Client: What is the target, and where does the binder sit on it?

Consultant: It is an SRPBCC domain-containing protein from Oscillatoriales. The site spans strands, loops and a helical surface, with a phenylalanine-rich hydrophobic patch and a stretch rich in glutamates. Every structure and effect on binding here is computed, not measured.

Client: The binder is a nanobody of 112 residues.

Target sequence: MTSLYTDIEINVPKQKVWQILFHKQQWKYWNTFLFDCDSTLRFEQGKEVFLSLRRLPNEEETEFEPLVTQVQPGVCLSWVSSIPGFRSECVFDLQEIGVGRTKYVHKHSYSGMLSRVFLPFIREDELRGIKRMAWELKRYAEGF

Starting nanobody: EVQLVESGGGLVQAGGSLRLSCVASGITLSLIYLAWYRQPPGNERDWVATIELFFRKYADSVKGRFTVSRDNAKNTLYLQMNSLEPEDTATYYCWDKFQKIWGQGTLVTVSS

Folding the sequences together gives this model.
Amino acid sequence: MTSLYTDIEINVPKQKVWQILFHKQQWKYWNTFLFDCDSTLRFEQGKEVFLSLRRLPNEEETEFEPLVTQVQPGVCLSWVSSIPGFRSECVFDLQEIGVGRTKYVHKHSYSGMLSRVFLPFIREDELRGIKRMAWELKRYAEGF
Amino acid sequence: EVQLVESGGGLVQAGGSLRLSCVASGITLSLIYLAWYRQPPGNERDWVATIELFFRKYADSVKGRFTVSRDNAKNTLYLQMNSLEPEDTATYYCWDKFQKIWGQGTLVTVSS
Repeated sequence: MTSLYTDIEINVPKQKVWQILFHKQQWKYWNTFLFDCDSTLRFEQGKEVFLSLRRLPNEEETEFEPLVTQVQPGVCLSWVSSIPGFRSECVFDLQEIGVGRTKYVHKHSYSGMLSRVFLPFIREDELRGIKRMAWELKRYAEGF
Repeated sequence: EVQLVESGGGLVQAGGSLRLSCVASGITLSLIYLAWYRQPPGNERDWVATIELFFRKYADSVKGRFTVSRDNAKNTLYLQMNSLEPEDTATYYCWDKFQKIWGQGTLVTVSS
């Protein structure tokens, strides 16, 4: 029951933020945390996608195949990854907080008995990665 | 007590494939931080691939050709090696990062 999260205000409408987030094949142009490994797979509830991540910018890409659990256009995208004894849930939430202003939330939740043993070794770098992605999304969406 | 035993090595022609196995004894699915290393003759041990939880990483020299996987029911780590090259010749070892133990190794020889 441990979670990591970040939020950031992005000064564009949530529909624009959603389009940038949802089009994973375009992540390579702005995102240094998450990468698409197979553009033929789409975010669809109940299906896996093939992704990789870099928690730190100079790190090698680490591949994984999460199962998409929610696709609510303009609102929420979520997925899970698991092995026996350890489960990770990733949730992206978008909230309109004013005209042309979006609150972007990126949350990772961890559960299972093995999470107490292994999470301390990855927690700090994972938090750095999700914060880095949030800032990069803001910069890209706002046209910086 | 945990032991790791590699198998599946042998002689193979360049361009061929082999699948290595590493069977763990004495522990359960907690072998979630496992890696493959290889030691070419007369050289130091080099990292090849890692499986950590549900994540996989590969050395640049093997990316796209080698695939690491785990069968939890058999307590076994696999290394599928495709498009083998003579420079892949080495003794291959599995490594448990959590227990800090090595297997005894299995020799792979790739001939041209």

What does the starting interface look like?

Consultant: Numbering is sequential along each chain, without an antibody scheme. In CDR2, the binder's L53 and F54 lie against target I83 and F86, while its F55 meets target L53, T62 and F64. Binder R56 forms a backbone hydrogen bond with target E63 and a salt bridge with E65. From CDR1 and CDR3, I32 and F98 reach target F118. Each mutant is built on and compared with the best design so far, the incumbent.

Client: What happens with Y33L/L53Y/Y58R?

Consultant: Predicted binding is essentially unchanged, so the start remains the incumbent. In CDR1, L33 reaches target F118, where tyrosine had no stable contact. In CDR2, Y53 keeps leucine's partners and R58 forms a salt bridge with target E63. The new contacts bring no net benefit.

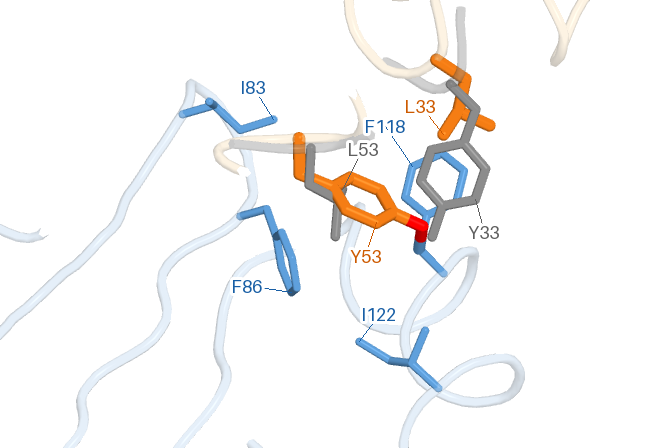
Binder replacements L53Y and Y33L near target I83, F86 and F118, with old side chains gray, new ones orange and target residues blue. The close-ups each come from a single predicted structure, whose polar contacts are dashed; the text counts only contacts that most of the models share.

Client: And Y33K/L34Q/F98Y?

Consultant: Computed binding goes down sharply, and the nanobody has no reliable placement. Of these positions, only F98 had steady contacts, with target V117 and F118. Added polarity near that patch may be costly, but the replacements cannot be separated.

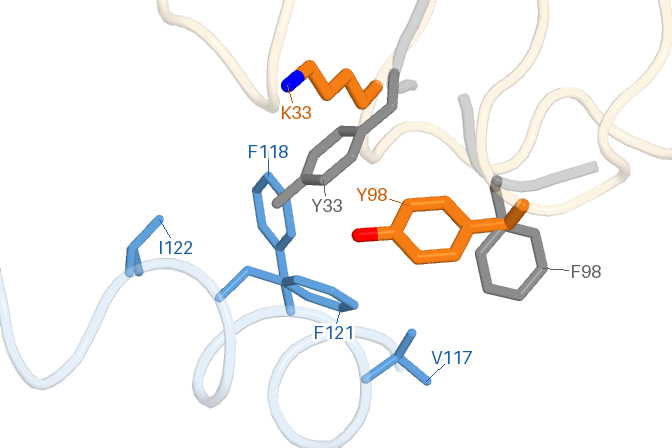
F98Y and Y33K beside target V117, F118 and F121.

Client: How does I32Y/F54L/F55L fare?

Consultant: It ranks far lower, with no trustworthy model of the complex. Binder I32, which touched target I83, L114 and F118, grows bulkier, while CDR2 loses the rings that rested on the target's strands. Either change could spoil the fit.

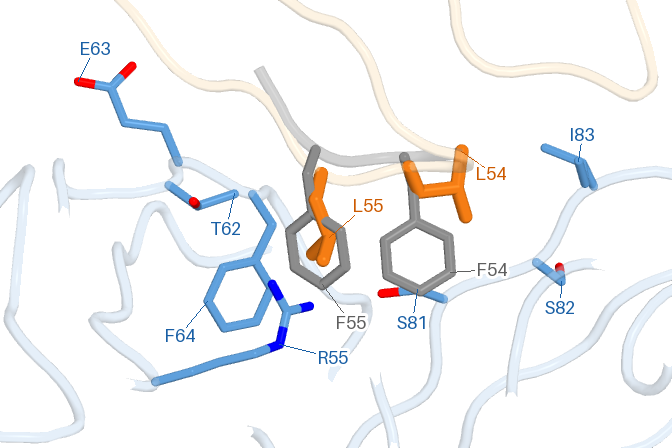
F54L and F55L with target T62, F64, S81 and I83.

Client: What about S30G/R56K/K97D?

Consultant: Predicted binding is greatly reduced, and the docking becomes uncertain. Binder S30 in CDR1 and K97 in CDR3 had no steady partners, whereas R56 paired with target E65. Lysine may not reproduce that pairing, though a looser CDR1 or the charge reversal could also be responsible.

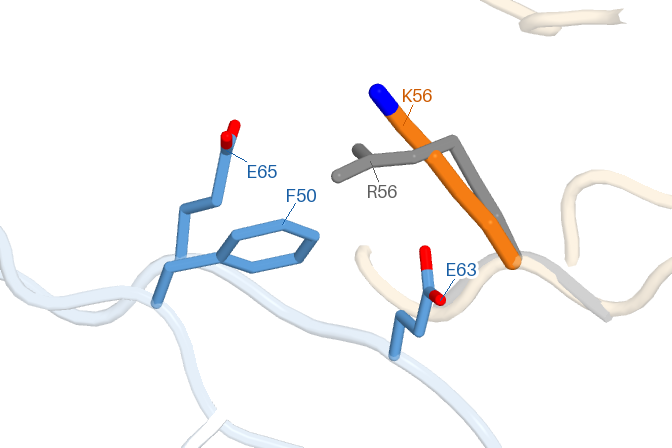
R56K near target F50, E63 and E65.

Client: Suppose CDR2 takes L53P/F54L/F55V/Y58V.

Consultant: That is predicted to weaken binding severely, leaving no dependable pose. The old residues touched target E63, F64, I83 and F86, among others. Smaller side chains probably cover that surface poorly, and proline may distort the loop.

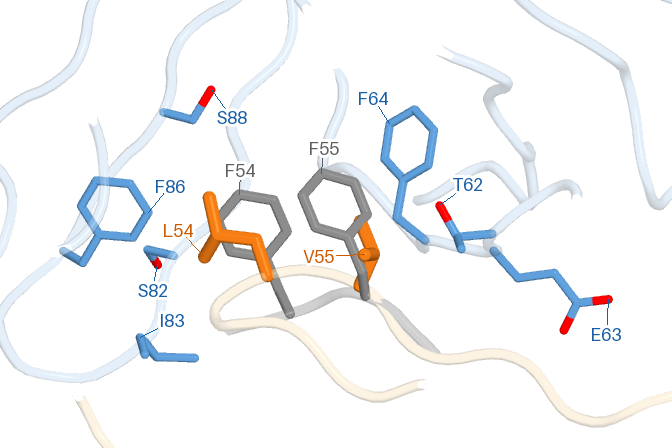
F54L and F55V among target T62, F64, I83 and F86.

Client: What does Y58K do alone?

Consultant: It ranks about level and is not kept. Lysine exchanges tyrosine's packing against target E63 for a salt bridge, while binder E52 gains target F118 and binder I32 loses it. As with arginine earlier, a positive charge here shows no clear advantage, perhaps because pairing only repays the cost of shedding water.

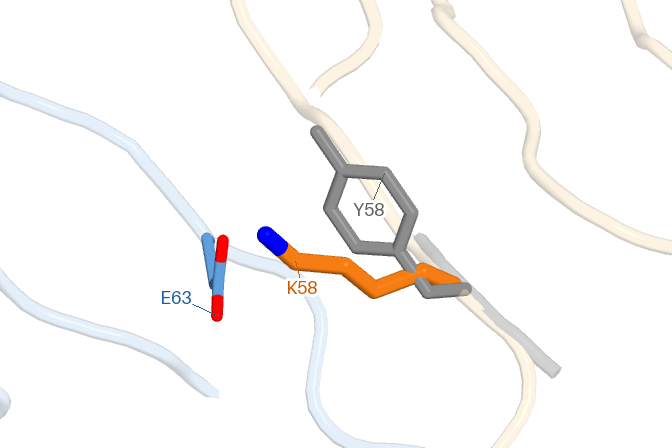
Y58K next to target E63.

Client: And L29F/Y33L/L53I/F55Y?

Consultant: Computed binding goes up, and this becomes the incumbent. In CDR1, L29 only grazed target P84, but F29 settles against target L114, and binder L33 picks up target F118. Binder I53 keeps leucine's contacts, while Y55 holds target T62 and F64 and trades target L53 for F118. Fuller coverage of the helical patch is a plausible reason, though no single replacement can take the credit.

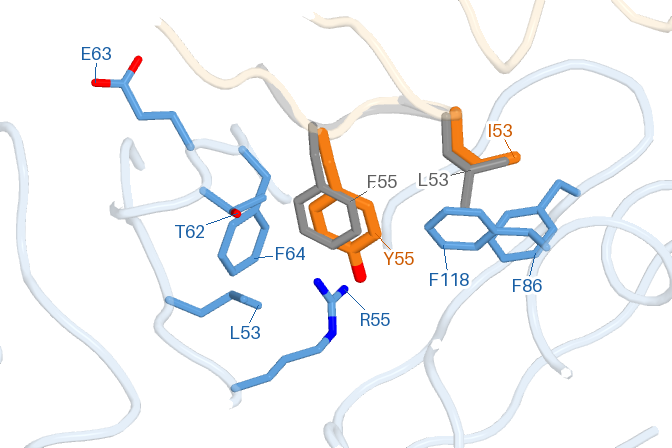
F55Y and L53I with target T62, F64, F86 and F118.

Client: From there, what does Y55H do?

Consultant: Predicted binding is much reduced, and no convincing complex forms. Tyrosine lay against target T62, F64 and F118. Histidine is smaller and more polar, so it probably fills that largely hydrophobic space badly.

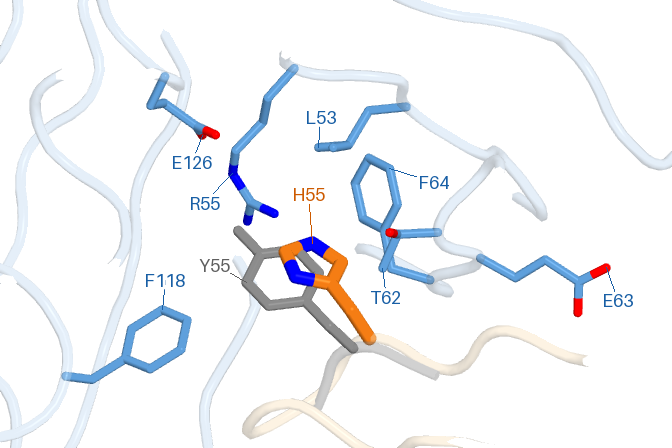
Y55H near target T62, F64 and F118.

Client: And Y55W?

Consultant: It ranks lower, though less drastically. Tryptophan retains target T62 and F64 and reaches F86 and I122, but both it and binder E52 lose target F118. The larger ring seems to fit only by rearranging the packing, and Y55 stays.

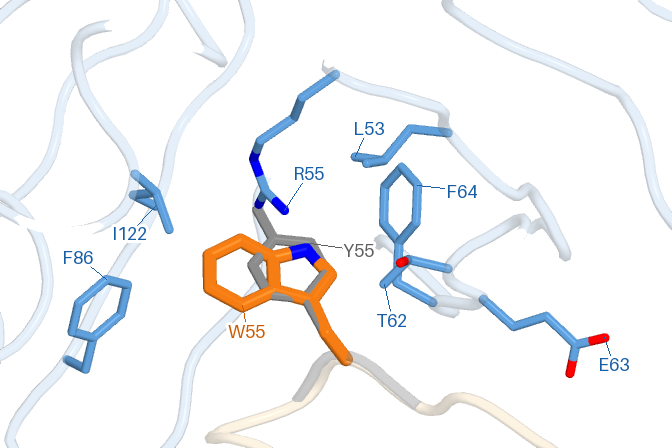
Y55W among target T62, F64, F86 and I122.

Client: What comes of L34Q/I53L/R56K/F98Y?

Consultant: Computed binding goes down. Binder K56 preserves the backbone bond to target E63 but lacks the salt bridge to E65. Binder Y98 no longer touches target V117, and binder F29 leaves target L114. Since position 53 keeps its partners and 34 still has none, those losses are the likelier causes.

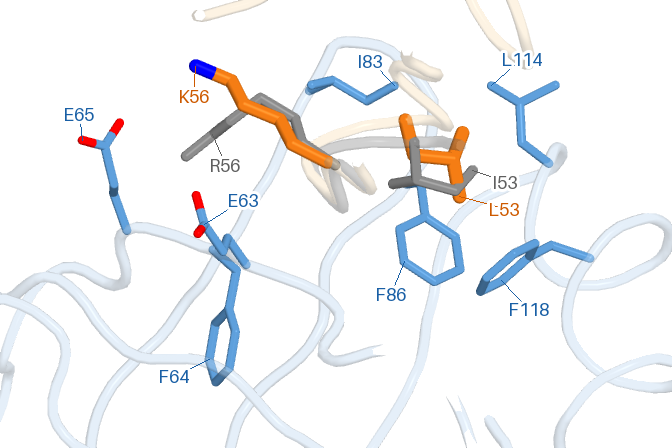
I53L and R56K with target E63, E65, I83 and F86.

Client: How about F29L/L34N/I53V/Y55F?

Consultant: Predicted binding is about the same, so the incumbent stands. Binder L29 gives up target L114, binder L33 gains target V117, and position 34 remains out of contact. The binder's V53 and F55 keep their predecessors' partners, suggesting that 53 tolerates a smaller hydrophobe and that the hydroxyl at 55 is dispensable.

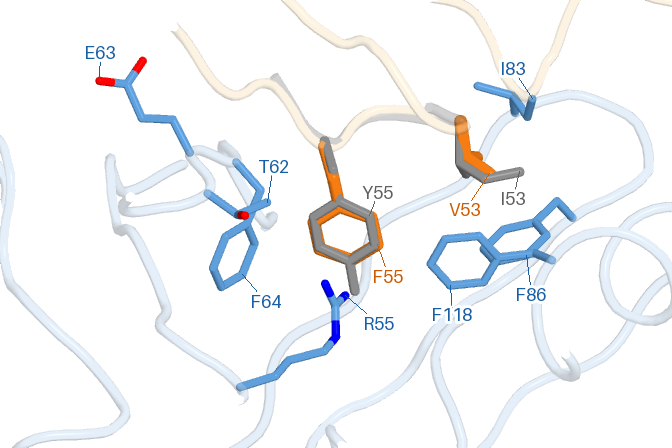
Y55F and I53V beside target F64, I83, F86 and F118.

Client: What is the result of L31G/K57R/Q99N?

Consultant: It ranks higher and takes over as the incumbent. Neither position 31 in CDR1 nor 99 in CDR3 has a lasting contact, before or after. In CDR2, K57 simply rested on target T62, whereas R57 hydrogen-bonds to it and lies against target E60. Arginine's broad, hydrogen-donating tip may suit this acidic stretch despite the like charge of target R55 nearby, although the other replacements could help indirectly.

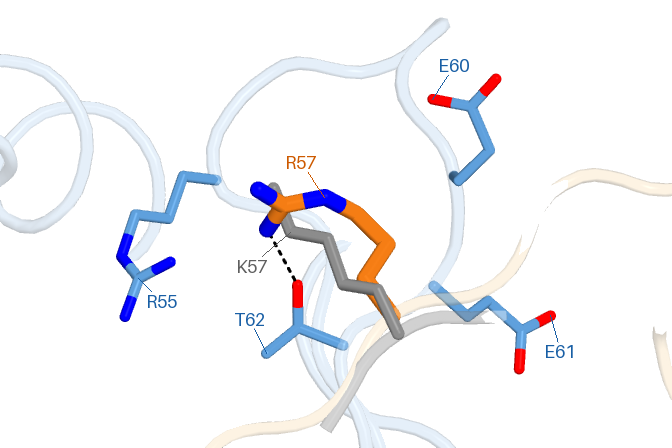
K57R with target R55, E60, E61 and T62.

Client: And L33N/E52V/R57T?

Consultant: Computed binding goes down steeply. In the incumbent, binder L33 touches target V117, F118 and F121, and asparagine holds none of them. In CDR2, V52 loses target F118, while CDR3's K97 and F98 lose target F121 and V117. Binder T57 retains target E60 and the hydrogen bond to T62, which points toward the helical patch as the trouble without clearing threonine.

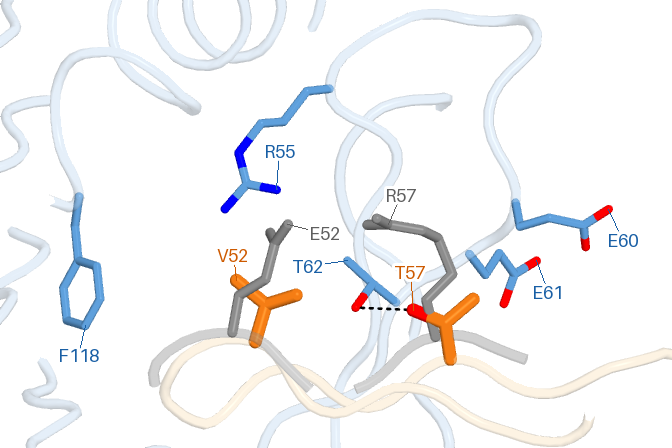
R57T and E52V near target E60, T62 and F118.

Client: What about I32V/L33W/Y55F/Y58M?

Consultant: This mutant ranks far lower. Binder W33 loses all of leucine's helical contacts, and framework W47 comes away from target E60. Binder V32 moves from target L114 to I83 and F118, binder F55 trades target F118 for target L53, and M58 loses tyrosine's marginal contacts. Phenylalanine at 55 was tolerated earlier, so the bulky W33 is a stronger suspect, though it is not isolated.

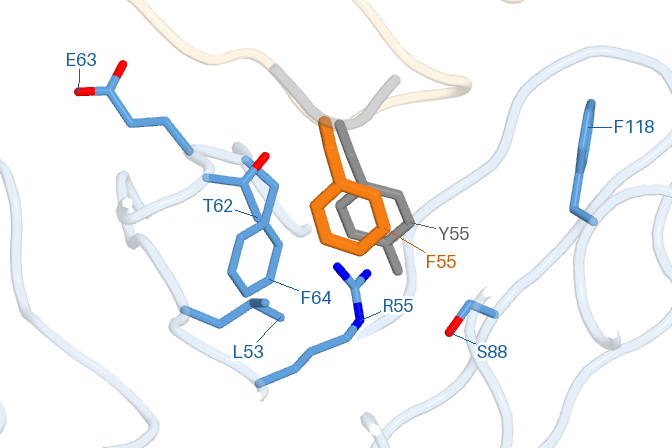
Y55F among target L53, T62, F64 and F118.

Client: What does R57V do by itself?

Consultant: It is predicted to weaken binding greatly. Valine still touches target T62, but loses the hydrogen bond and the contact with target E60. The binder's L33 and K97 also leave target F121, so position 57 may help set how the whole nanobody sits. Removing the like charge near target R55 does not compensate.

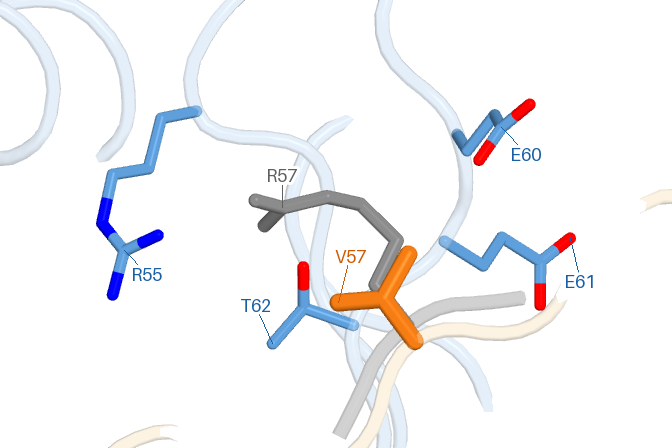
R57V beside target R55, E60 and T62.

Client: And L33I?

Consultant: Predicted binding is sharply reduced. Isoleucine keeps target F121 but loses V117 and F118, and a new salt bridge from binder E52 to target R55 does not rescue it. The isomers are similarly hydrophobic, so shape probably matters: isoleucine branches closer to the backbone.

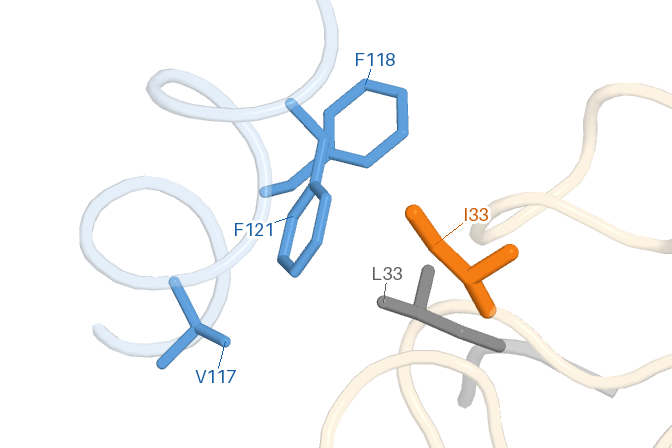
L33I with target V117, F118 and F121.

Client: How does Y55S fare?

Consultant: Computed binding goes far down, and the nanobody cannot be placed with confidence. Serine offers a hydroxyl without the ring that met target T62, F64 and F118, which supports the idea that the ring does the work.

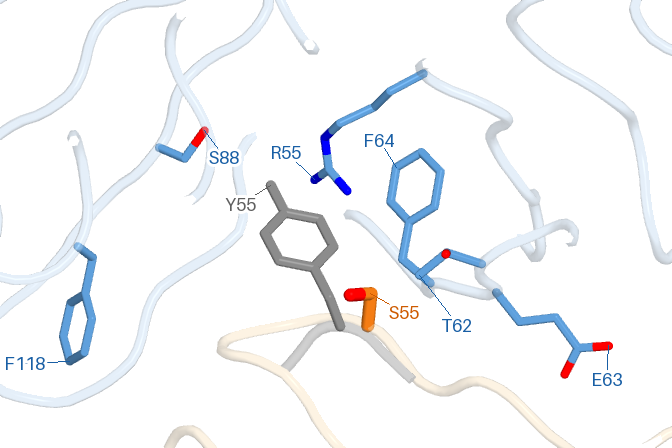
Y55S near target T62, F64 and F118.

Client: What happens with F54M?

Consultant: Predicted binding is improved, and the replacement is kept. Methionine touches target S81, S82 and F86, just as phenylalanine did, so its own contacts do not explain the gain. Nearby, binder Y55, R57 and Y58 add packing against target F86, T62 and E63, respectively. A flexible side chain may let CDR2 settle more closely.

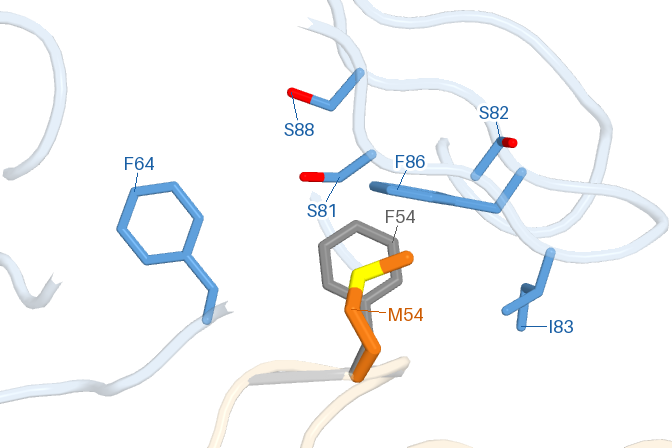
F54M among target S81, S82, I83 and F86.

Client: Which design is best overall?

Consultant: That mutant, which carries L29F/L31G/Y33L/L53I/F54M/F55Y/K57R/Q99N relative to the start. It ranks far higher than the starting nanobody, and its interface is predicted with confidence.

Final sequence: EVQLVESGGGLVQAGGSLRLSCVASGITFSGILLAWYRQPPGNERDWVATIEIMYRRYADSVKGRFTVSRDNAKNTLYLQMNSLEPEDTATYYCWDKFNKIWGQGTLVTVSS

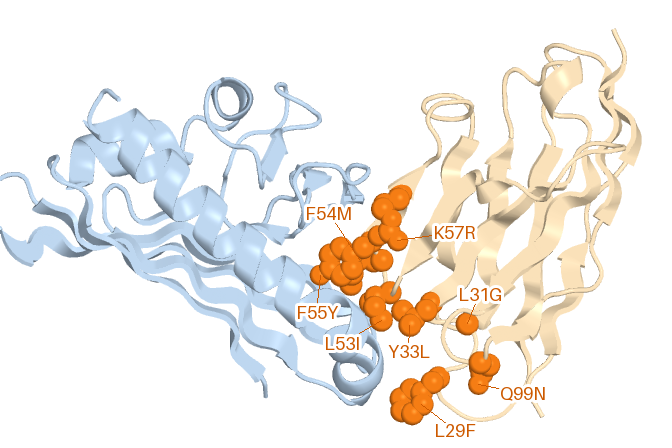
The whole final complex, with the target pale blue, the binder pale orange and side chains that differ from the start as orange spheres.

Client: So what does this target want from a binder?

Consultant: The predictions favor a CDR2 that joins the hydrophobic patch to the acidic stretch. That means a hydrophobe at binder 53, where shape seems forgiving, against target I83, F86 and F118, and methionine over phenylalanine at binder 54. Binder 55 does best with tyrosine or phenylalanine against target T62 and F64. Arginines are favored at binder 56, for target E63 and E65, and at binder 57, for target E60 and T62, though the evidence at 56 comes only from combined replacements.

On the helical side, they favor leucine at binder 33 against target V117 and F121, supported by the binder's F29, I32, K97 and F98. A positive charge at binder 58 offers no evident gain. For predicted binding, avoid serine, histidine or tryptophan at 55, valine at 57, isoleucine and probably polar or very bulky residues at 33, and shrinking several CDR2 side chains at once.